The target was the HsdS component of a type I restriction modification system from Mycoplasma haematolamae, possibly a single domain of it.

Target sequence: MKLVELGEVIQIYKGRKPLNLSDSPDIGLLPYIDIDTLKTGTASQFARPDKCVLANQGDVLIVWDGASCGLVGRSPAGLVGSTLARIWSQELTTDYLFYYLKDKFLLLNTRTKGSTIPHLDKQILLGQKILLPSLNEQQKIVAPLVLLDAEGGASSDFKNSADFTKKQFSRKPLKAN

Starting minibinder sequence: EEYTESELTYMYLQQVKGMLRVVLSEYEGRPLSREQREGKEETEELLRETDREIEELEEEARAQ

Structure prediction before any mutation:
């Protein structure tokens, strides 16, 4: 397990505003994902995907511009809005990346650029340190958090997953001379 | 830079603590089902245990 800078392992895809936005869904139009969509799960605008950044269901998006910059959410499928960015990594699972970045909101929201409209400071984001265990270990580390968010944190699956996370890093089994 | 196994464990525990606090904050101040309340309580216990492990590592570092 090693510690790396976040910028070594992520790619950032800043959203774009499509040429035409429609208030109604139609054939050939995809949902346009803005901050309200990220918060509610529901899109109110739609557009053709030409020259836009795409998100799949569950992709990690971060608010890049505005008062909520640094806010992280899980996307519906659609077009990434111009105030958002999609964060992707080959070396981080989507869940691990999501919970890691979600913990960074206060830092990112208070260390902004711009005087009138705040903007996320890319250098602060990329300079954050992240532990890089294997993909399987990443999934096991966040499993209790995923279960808690899914309303069923009291199941035997949650208790077993939480127990595994505690024991993996408990000092008592690792105490050696 | 290279880190000792204890330093990596410490950094890991701090990262887990941050993630646990984020998830728990989403349950603050709202009505919860019985299952959600039980899961929240178990997660709070995990956070307290994580804090105890962090404190033990900090005490060991000071004793050296």
């Amino acid at each position: 397990m090693k510690l790396v800078e976040l910028g070594e392992v992520i790619q950032i895809y800043k959203g774009r505003k499509p040429l035409n936005l429609s208030d109604s869904p139609d054939i050939g139009l995809l949902p346009y994902i803005d901050i309200d969509t990220l918060k509610t799960g529901t899109a109110s605008q739609f557009a053709r995907p030409d020259k836009c950044v795409l998100a799949n269901q569950g992709d990690v998006l971060i608010v890049w511009d505005g008062a909520s910059c640094g806010l992280v959410g899980r996307s519906p499928a659609g077009l990434v809005g111009s105030t958002l960015a999609r964060i992707w990594s080959q070396e981080l699972t989507t869940d691990y990346l999501f919970y890691y970045l979600k913990d960074k909101f206060l830092l990112l929201n208070t260390r902004t650029k711009g005087s009138t409209i705040p903007h996320l400071d890319k250098q602060i984001l990329l300079g954050q340190k992240i532990l890089l265990p294997s993909l399987n270990e990443q999934q096991k580390i966040v499993a209790p958090l995923v279960l808690l968010d899914a309303e069923g944190g009291a199941s035997s699956d949650f208790k077993n997953s939480a127990d595994f996370t505690k024991k993996q890093f408990s000092r008592k089994p690792l105490k050696a001379n | 830079e290279e880190y000792t196994e204890s330093e990596l464990t410490y950094m890991y525990l701090q990262q887990v603590k941050g993630m646990l606090r984020v998830v728990l904050s989403e349950y603050e101040g709202r009505p919860l089902s019985r299952e959600q309340r039980e899961g929240k309580e178990e997660t709070e216990e995990l956070l307290r245990e994580t804090d105890r492990e962090i404190e033990e590592l900090e005490e060991e570092a000071r004793a050296q």

All structures and outcomes below were computed predictions, and none was measured in a laboratory.

Trial 1 combined Q15L, V16M and V22Y in the binder's first helix. Q15 had hydrogen-bonded to target Y96 and the L131 backbone, V16 had grazed target I141, and V22 had rested against target K102 and D103. Predicted binding showed a loss relative to the parent sequence, here the starting design. The variant could not be placed reliably. Leucine cannot make glutamine's side-chain hydrogen bonds, although any of the swaps could have been responsible.

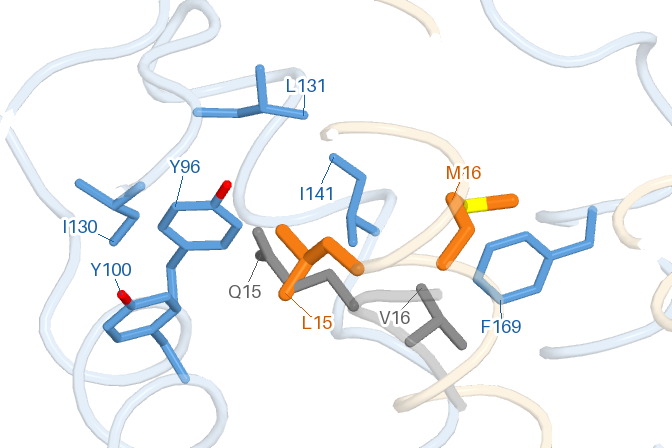
Q15L and V16M near target Y96, Y100, L131 and I141, with old side chains gray, new ones orange and target residues blue. In every panel, a dashed line is a polar contact in that particular model; a bond that most other predictions lack is treated as absent in the text.

Trial 2 introduced Y12R, Q15V and M19Q. Besides Q15, these replaced Y12, which lay against target L131, I141 and F169, and M19, which sat among target Y96, Y99, Y100 and L145. Compared with the parent sequence, the set was predicted to reduce affinity. No dependable pose emerged, perhaps because polar groups entered hydrophobic sites while Q15's hydrogen bonds were removed.

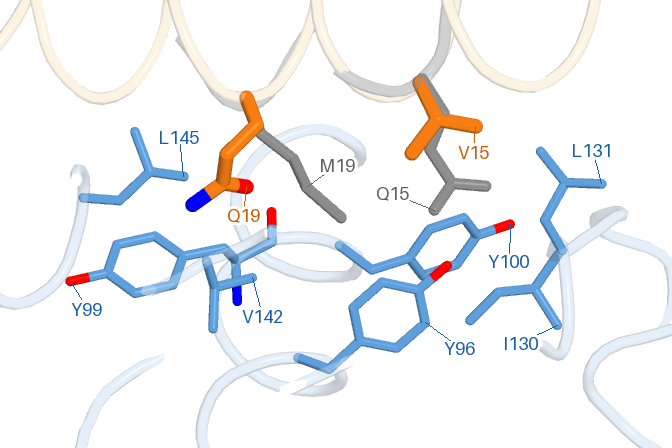
M19Q and Q15V, overlaid on the parent pose, near target Y96, Y99, Y100 and L131.

Trial 3 tested E26D in the first helix, where E26 formed a salt bridge with target K102 near the like charge of target D149. As a result, predicted affinity was gained, and the swap was carried forward. D26 kept both relationships, while binder E53 lost a hydrogen bond to the target R171 backbone. These contacts did not explain the gain.

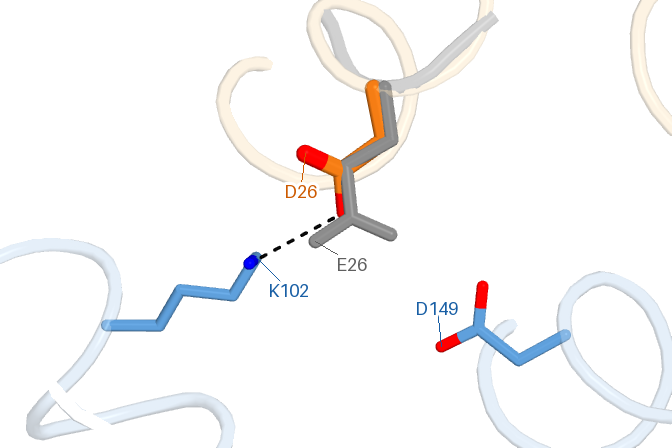
E26D beside target K102 and D149.

Trial 4 combined V16A, Y27F and E38D. V16 had touched target F169, Y27 had hydrogen-bonded to target D149 and the L148 backbone, and second-helix E38 had hydrogen-bonded to target S155. Together, the swaps badly hurt predicted binding, leaving the pose uncertain. Removing the tyrosine hydroxyl or shortening the other side chains may have cost contacts, but their effects were not separable.

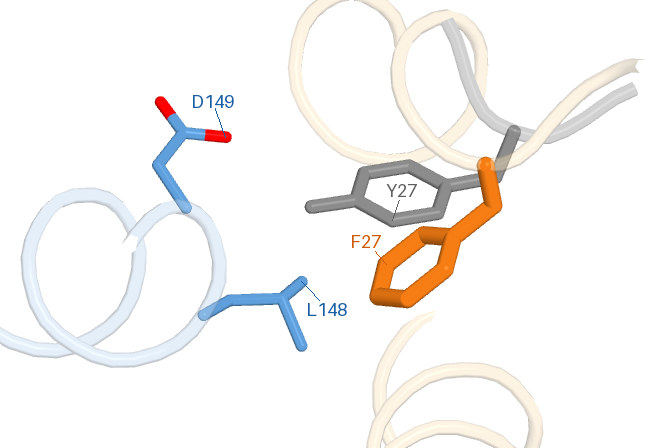
Y27F beside target L148 and D149.

Trial 5 examined Q15W, G18K and E49Q. Q15 was hydrogen-bonded as before and packed against target Y100 and L131, G18 skimmed target D103, and E49 had no lasting partner. The predicted result was a loss in binding relative to the parent sequence. No reliable placement was found. Every Q15 replacement had fared poorly, suggesting a need for its amide, although none was tested alone.

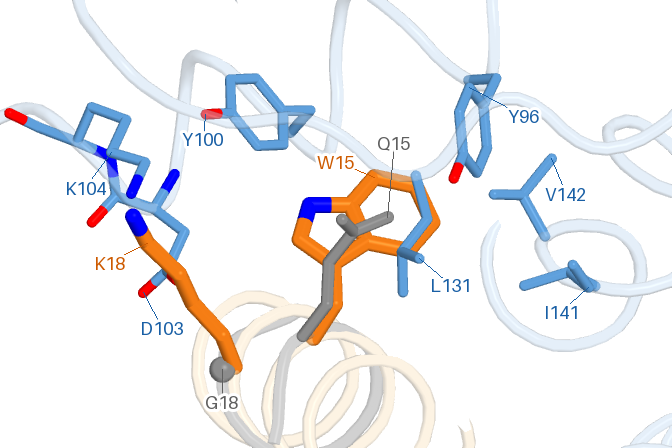
Q15W and G18K, overlaid on the parent pose, near target Y96, Y100, D103 and L131.

Trial 6 made the swap V23D, at a first-helix valine nestled among target Y99, L145 and L148. Compared with the parent sequence, it was predicted to reduce affinity sharply. The model settled on no trustworthy pose, probably because burying a carboxylate in a hydrophobic patch strips it of water without supplying a partner.

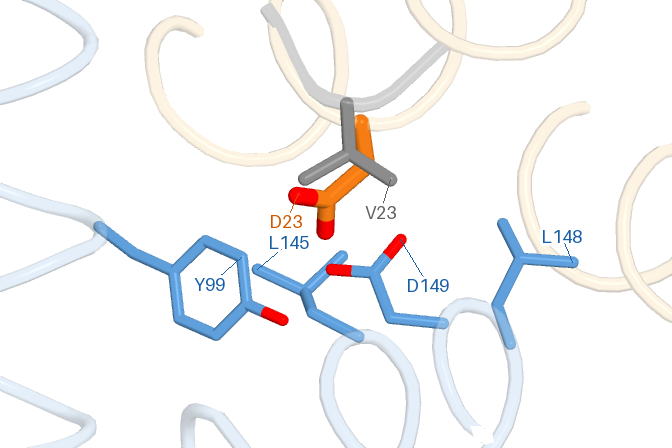
V23D, overlaid on the parent pose, among target Y99, L145, L148 and D149.

Trial 7 tested E42L in the second helix, where E42 had lain against target F158 and K159. The swap brought a large gain in predicted affinity and joined the parent sequence. The binder shifted, and L42 met target P144. Binder Y12 left target I141, Q168 and F169 for P133, while binder V16 and L20 engaged target I141 and L145. Removing the charge may have allowed this seating along the hydrophobic face of the target helix.

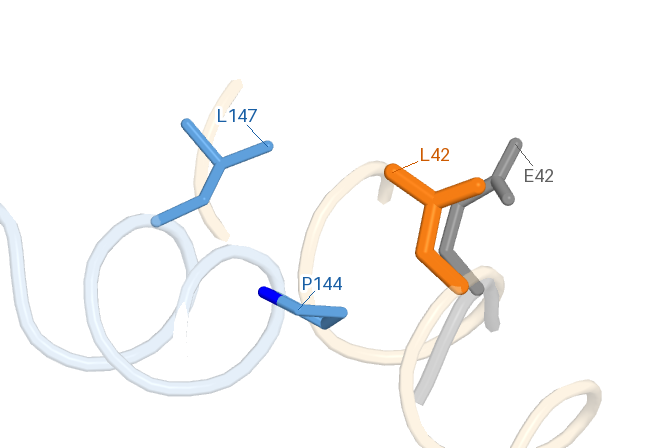
E42L near target P144 and L147, with the old binder overlaid on the new pose.

Trial 8 concerned E1Q, at the binder's N-terminus, which made no persistent target contact. The swap greatly hurt predicted binding. Q1 also lacked a partner, yet binder Q36 lost its hydrogen bond to the target L148 backbone, and binder K40 and L46 lost packing on target L148 and I141. Local contacts offered no explanation for these distant effects.

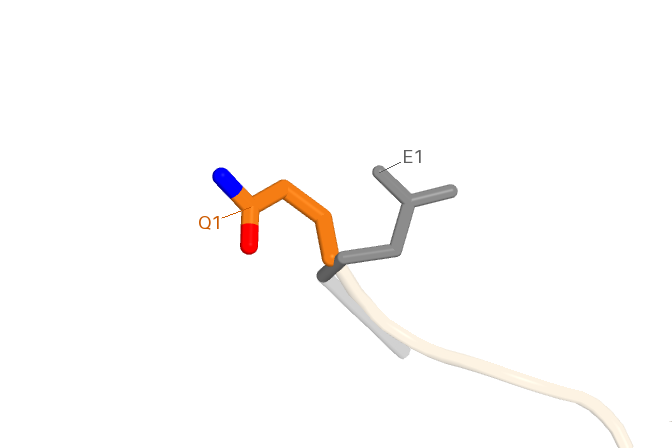
E1Q, with no target residue near enough to be drawn.

Trial 9 combined D26E, Y27K and L42Q. D26 had paired with target K102, Y27 had packed and hydrogen-bonded at target L148 and D149, and L42 had rested on target P144. Predicted binding showed a gain over the parent sequence, and all three swaps were kept. E26 retained the K102 salt bridge, K27 formed one with D149, and Q42 only brushed target P144 and L147. Binder L8 reached target L131, and binder Y12 hydrogen-bonded to target E137. K27 may have offset the repulsion between E26 and D149, though no swap was isolated. Leucine was evidently not essential at position 42.

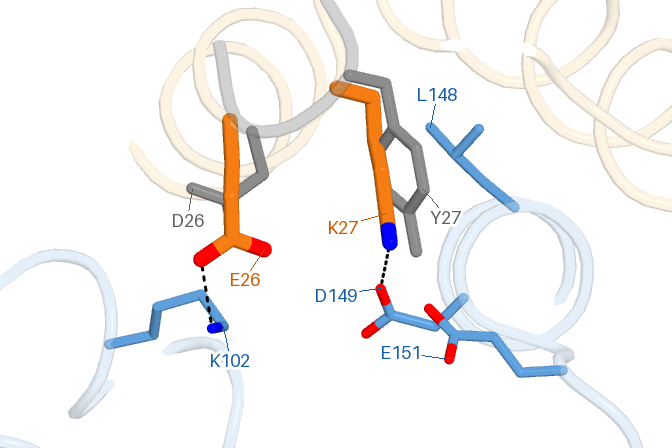
Y27K and D26E near target K102, L148 and D149.

Trial 10 introduced Y12T, V23A and G39A. Y12 had contacted target M1, L131, P133 and E137, V23 had filled its hydrophobic patch, and second-helix G39 had grazed target P144, L147 and L148. The set was predicted to reduce affinity greatly relative to the parent sequence. In a shifted pose, T12 touched target L131 and F169, A23 no longer reached L148, and A39 met target L148 and F158. Smaller residues at 12 and 23, or added bulk at 39, could have unseated the binder.

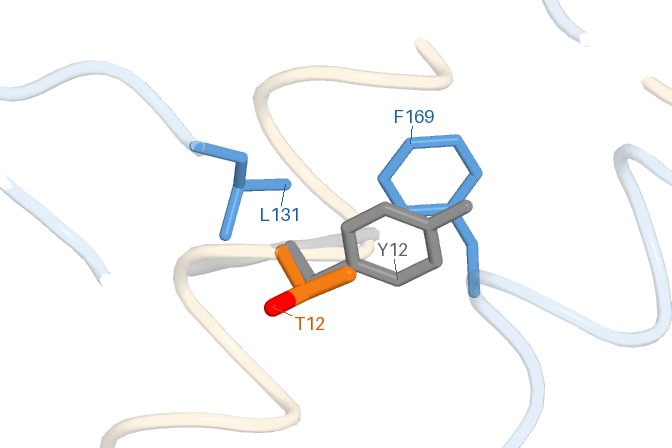
Y12T near target L131 and F169, with the old binder overlaid on the new pose.

Trial 11 tested K40E, at a second-helix lysine in marginal contact with target L148. Predicted affinity was neither gained nor lost, and the parent sequence was retained. E40 touched L148 just as lightly, suggesting that charge mattered little at this peripheral site.

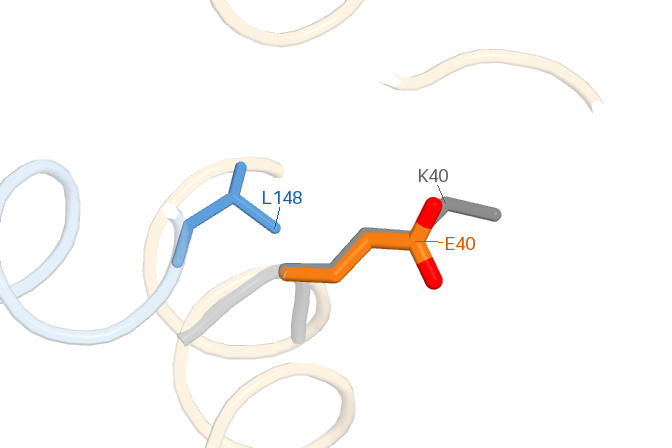
K40E beside target L148.

Trial 12 turned to T43L in the second helix, where T43 lay against target L145. The swap severely hurt predicted binding. L43 met target P144 and L148 instead, and the binder moved, with Y12 returning to target I141, Q168 and F169. Leucine was probably too large for the space that threonine had occupied.

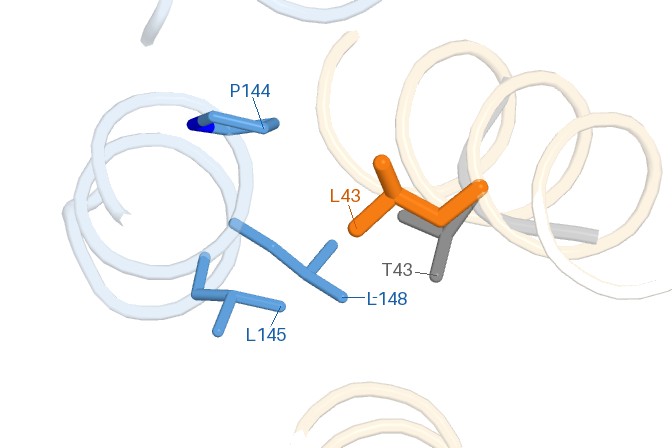
T43L near target P144, L145 and L148, with the old binder overlaid on the new pose.

Trial 13 examined E35W, at a second-helix glutamate lying against target L147 and A150. Predicted binding was on a par with the parent sequence, and the swap was not kept. W35 only grazed L147, against which binder E38 now packed. The ring apparently found no pocket to fill.

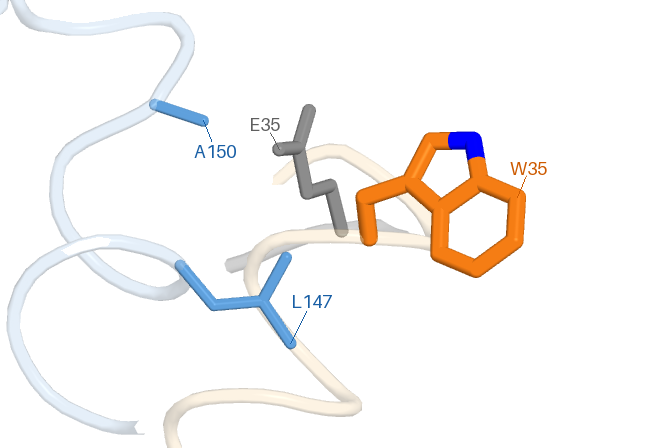
E35W near target L147 and A150.

Trial 14 made the swap E26P, replacing the salt-bridge partner of target K102. Compared with the parent sequence, it was predicted to reduce affinity markedly. P26 held no stable contact, and the pose shifted, separating binder L8 from target L131 and binder Y12 from target P133 and E137. Proline removed the charge that glutamate and aspartate shared and may also have distorted the helix.

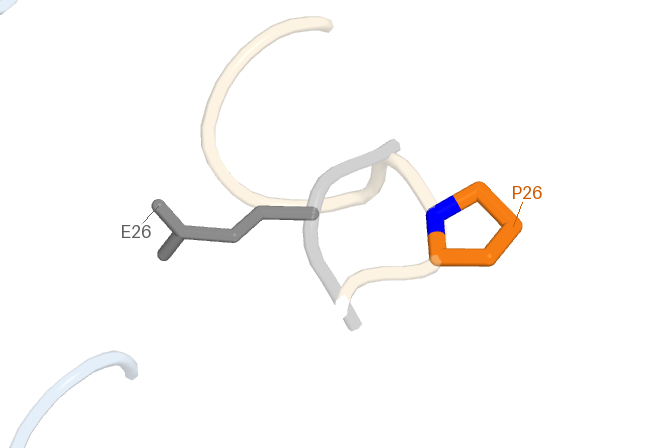
E26P, with the old binder overlaid on the new pose and no target residue near enough to be drawn.

Trial 15 tested L20F in the first helix, where L20 touched target L145. Predicted affinity was essentially unchanged, so the parent sequence stood. F20 reached target I141 as well as L145, while binder L46 moved from I141 to target P144. The ring seemed to redistribute hydrophobic packing without improving it.

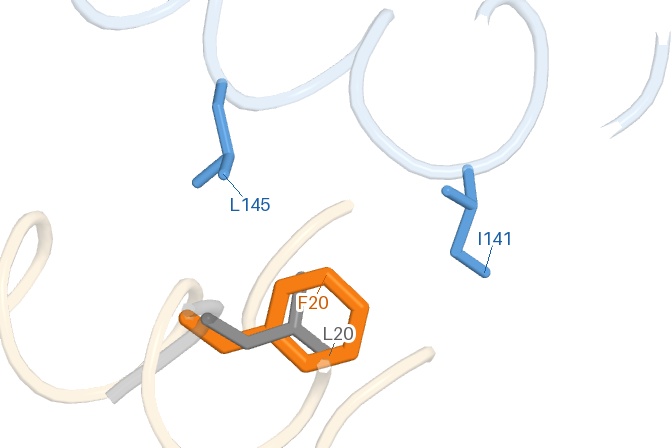
L20F against target I141 and L145.

Trial 16 concerned Q36W in the second helix, where Q36 hydrogen-bonded to the backbone of target L148 and A150. The swap strongly hurt predicted binding. W36 lay against target L148 and G152 without those bonds, and the binder was displaced, again losing the contacts of L8 with target L131 and of Y12 with target P133 and E137. The amide had probably anchored this end of the interface.

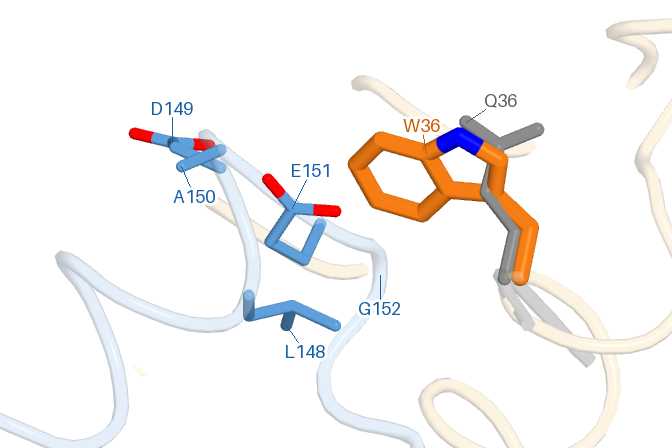
Q36W near target L148, A150 and G152, with the old binder overlaid on the new pose.

Trial 17 examined Y12H, at the tyrosine that touched target M1, L131 and P133 and hydrogen-bonded to target E137. Predicted binding matched that of the parent sequence, and the swap was not adopted. H12 kept the contacts with M1, L131 and P133 but not E137, suggesting that ring packing mattered more than the hydrogen bond.

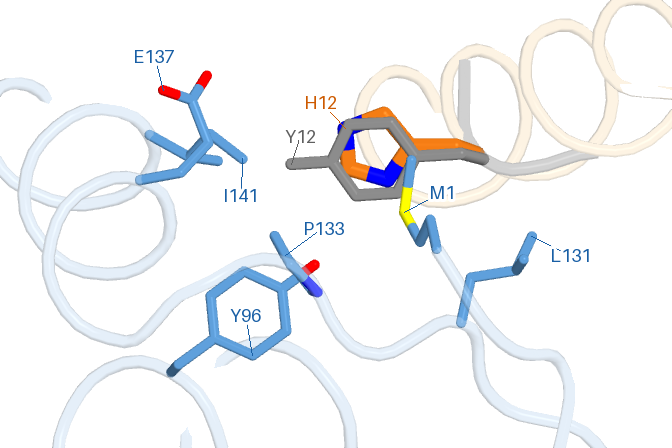
Y12H among target M1, L131, P133 and E137.

The best design was that of trial 9, which differed from the start by Y27K and E42Q. It had a confidently modelled interface and was predicted to bind far better than the start.

Final sequence: EEYTESELTYMYLQQVKGMLRVVLSEKEGRPLSREQREGKEQTEELLRETDREIEELEEEARAQ

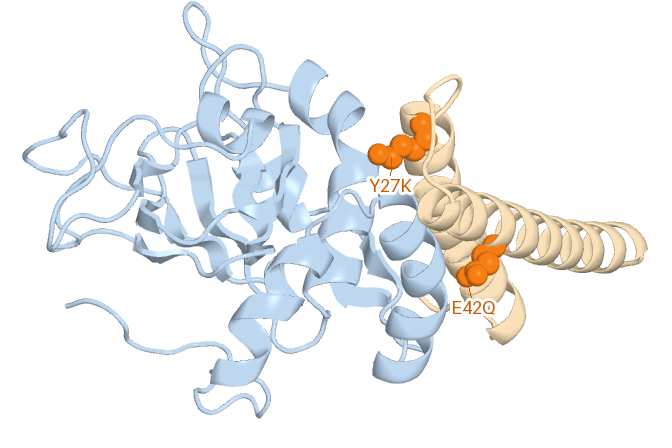
The final complex, with the target pale blue, the binder pale orange and side chains differing from the start as orange spheres.

Overall, the predictions favored hydrophobic binder residues at 16, 19, 20 and 23 against target Y96, Y99, Y100, I141, L145 and L148, with a ring at 12 over target L131 and P133. They favored glutamines that hydrogen-bonded to the target backbone at 36 and, on evidence from combined swaps only, at 15. An acid at 26 suited target K102, and lysine at 27 appeared to suit target D149. In the second helix, they favored an uncharged residue at 42 and a compact one at 43, while positions 35 and 40 tolerated change. They disfavored a buried charge at 23, proline at 26, extra bulk at 36 or 43 and, for unexplained reasons, glutamine in place of E1.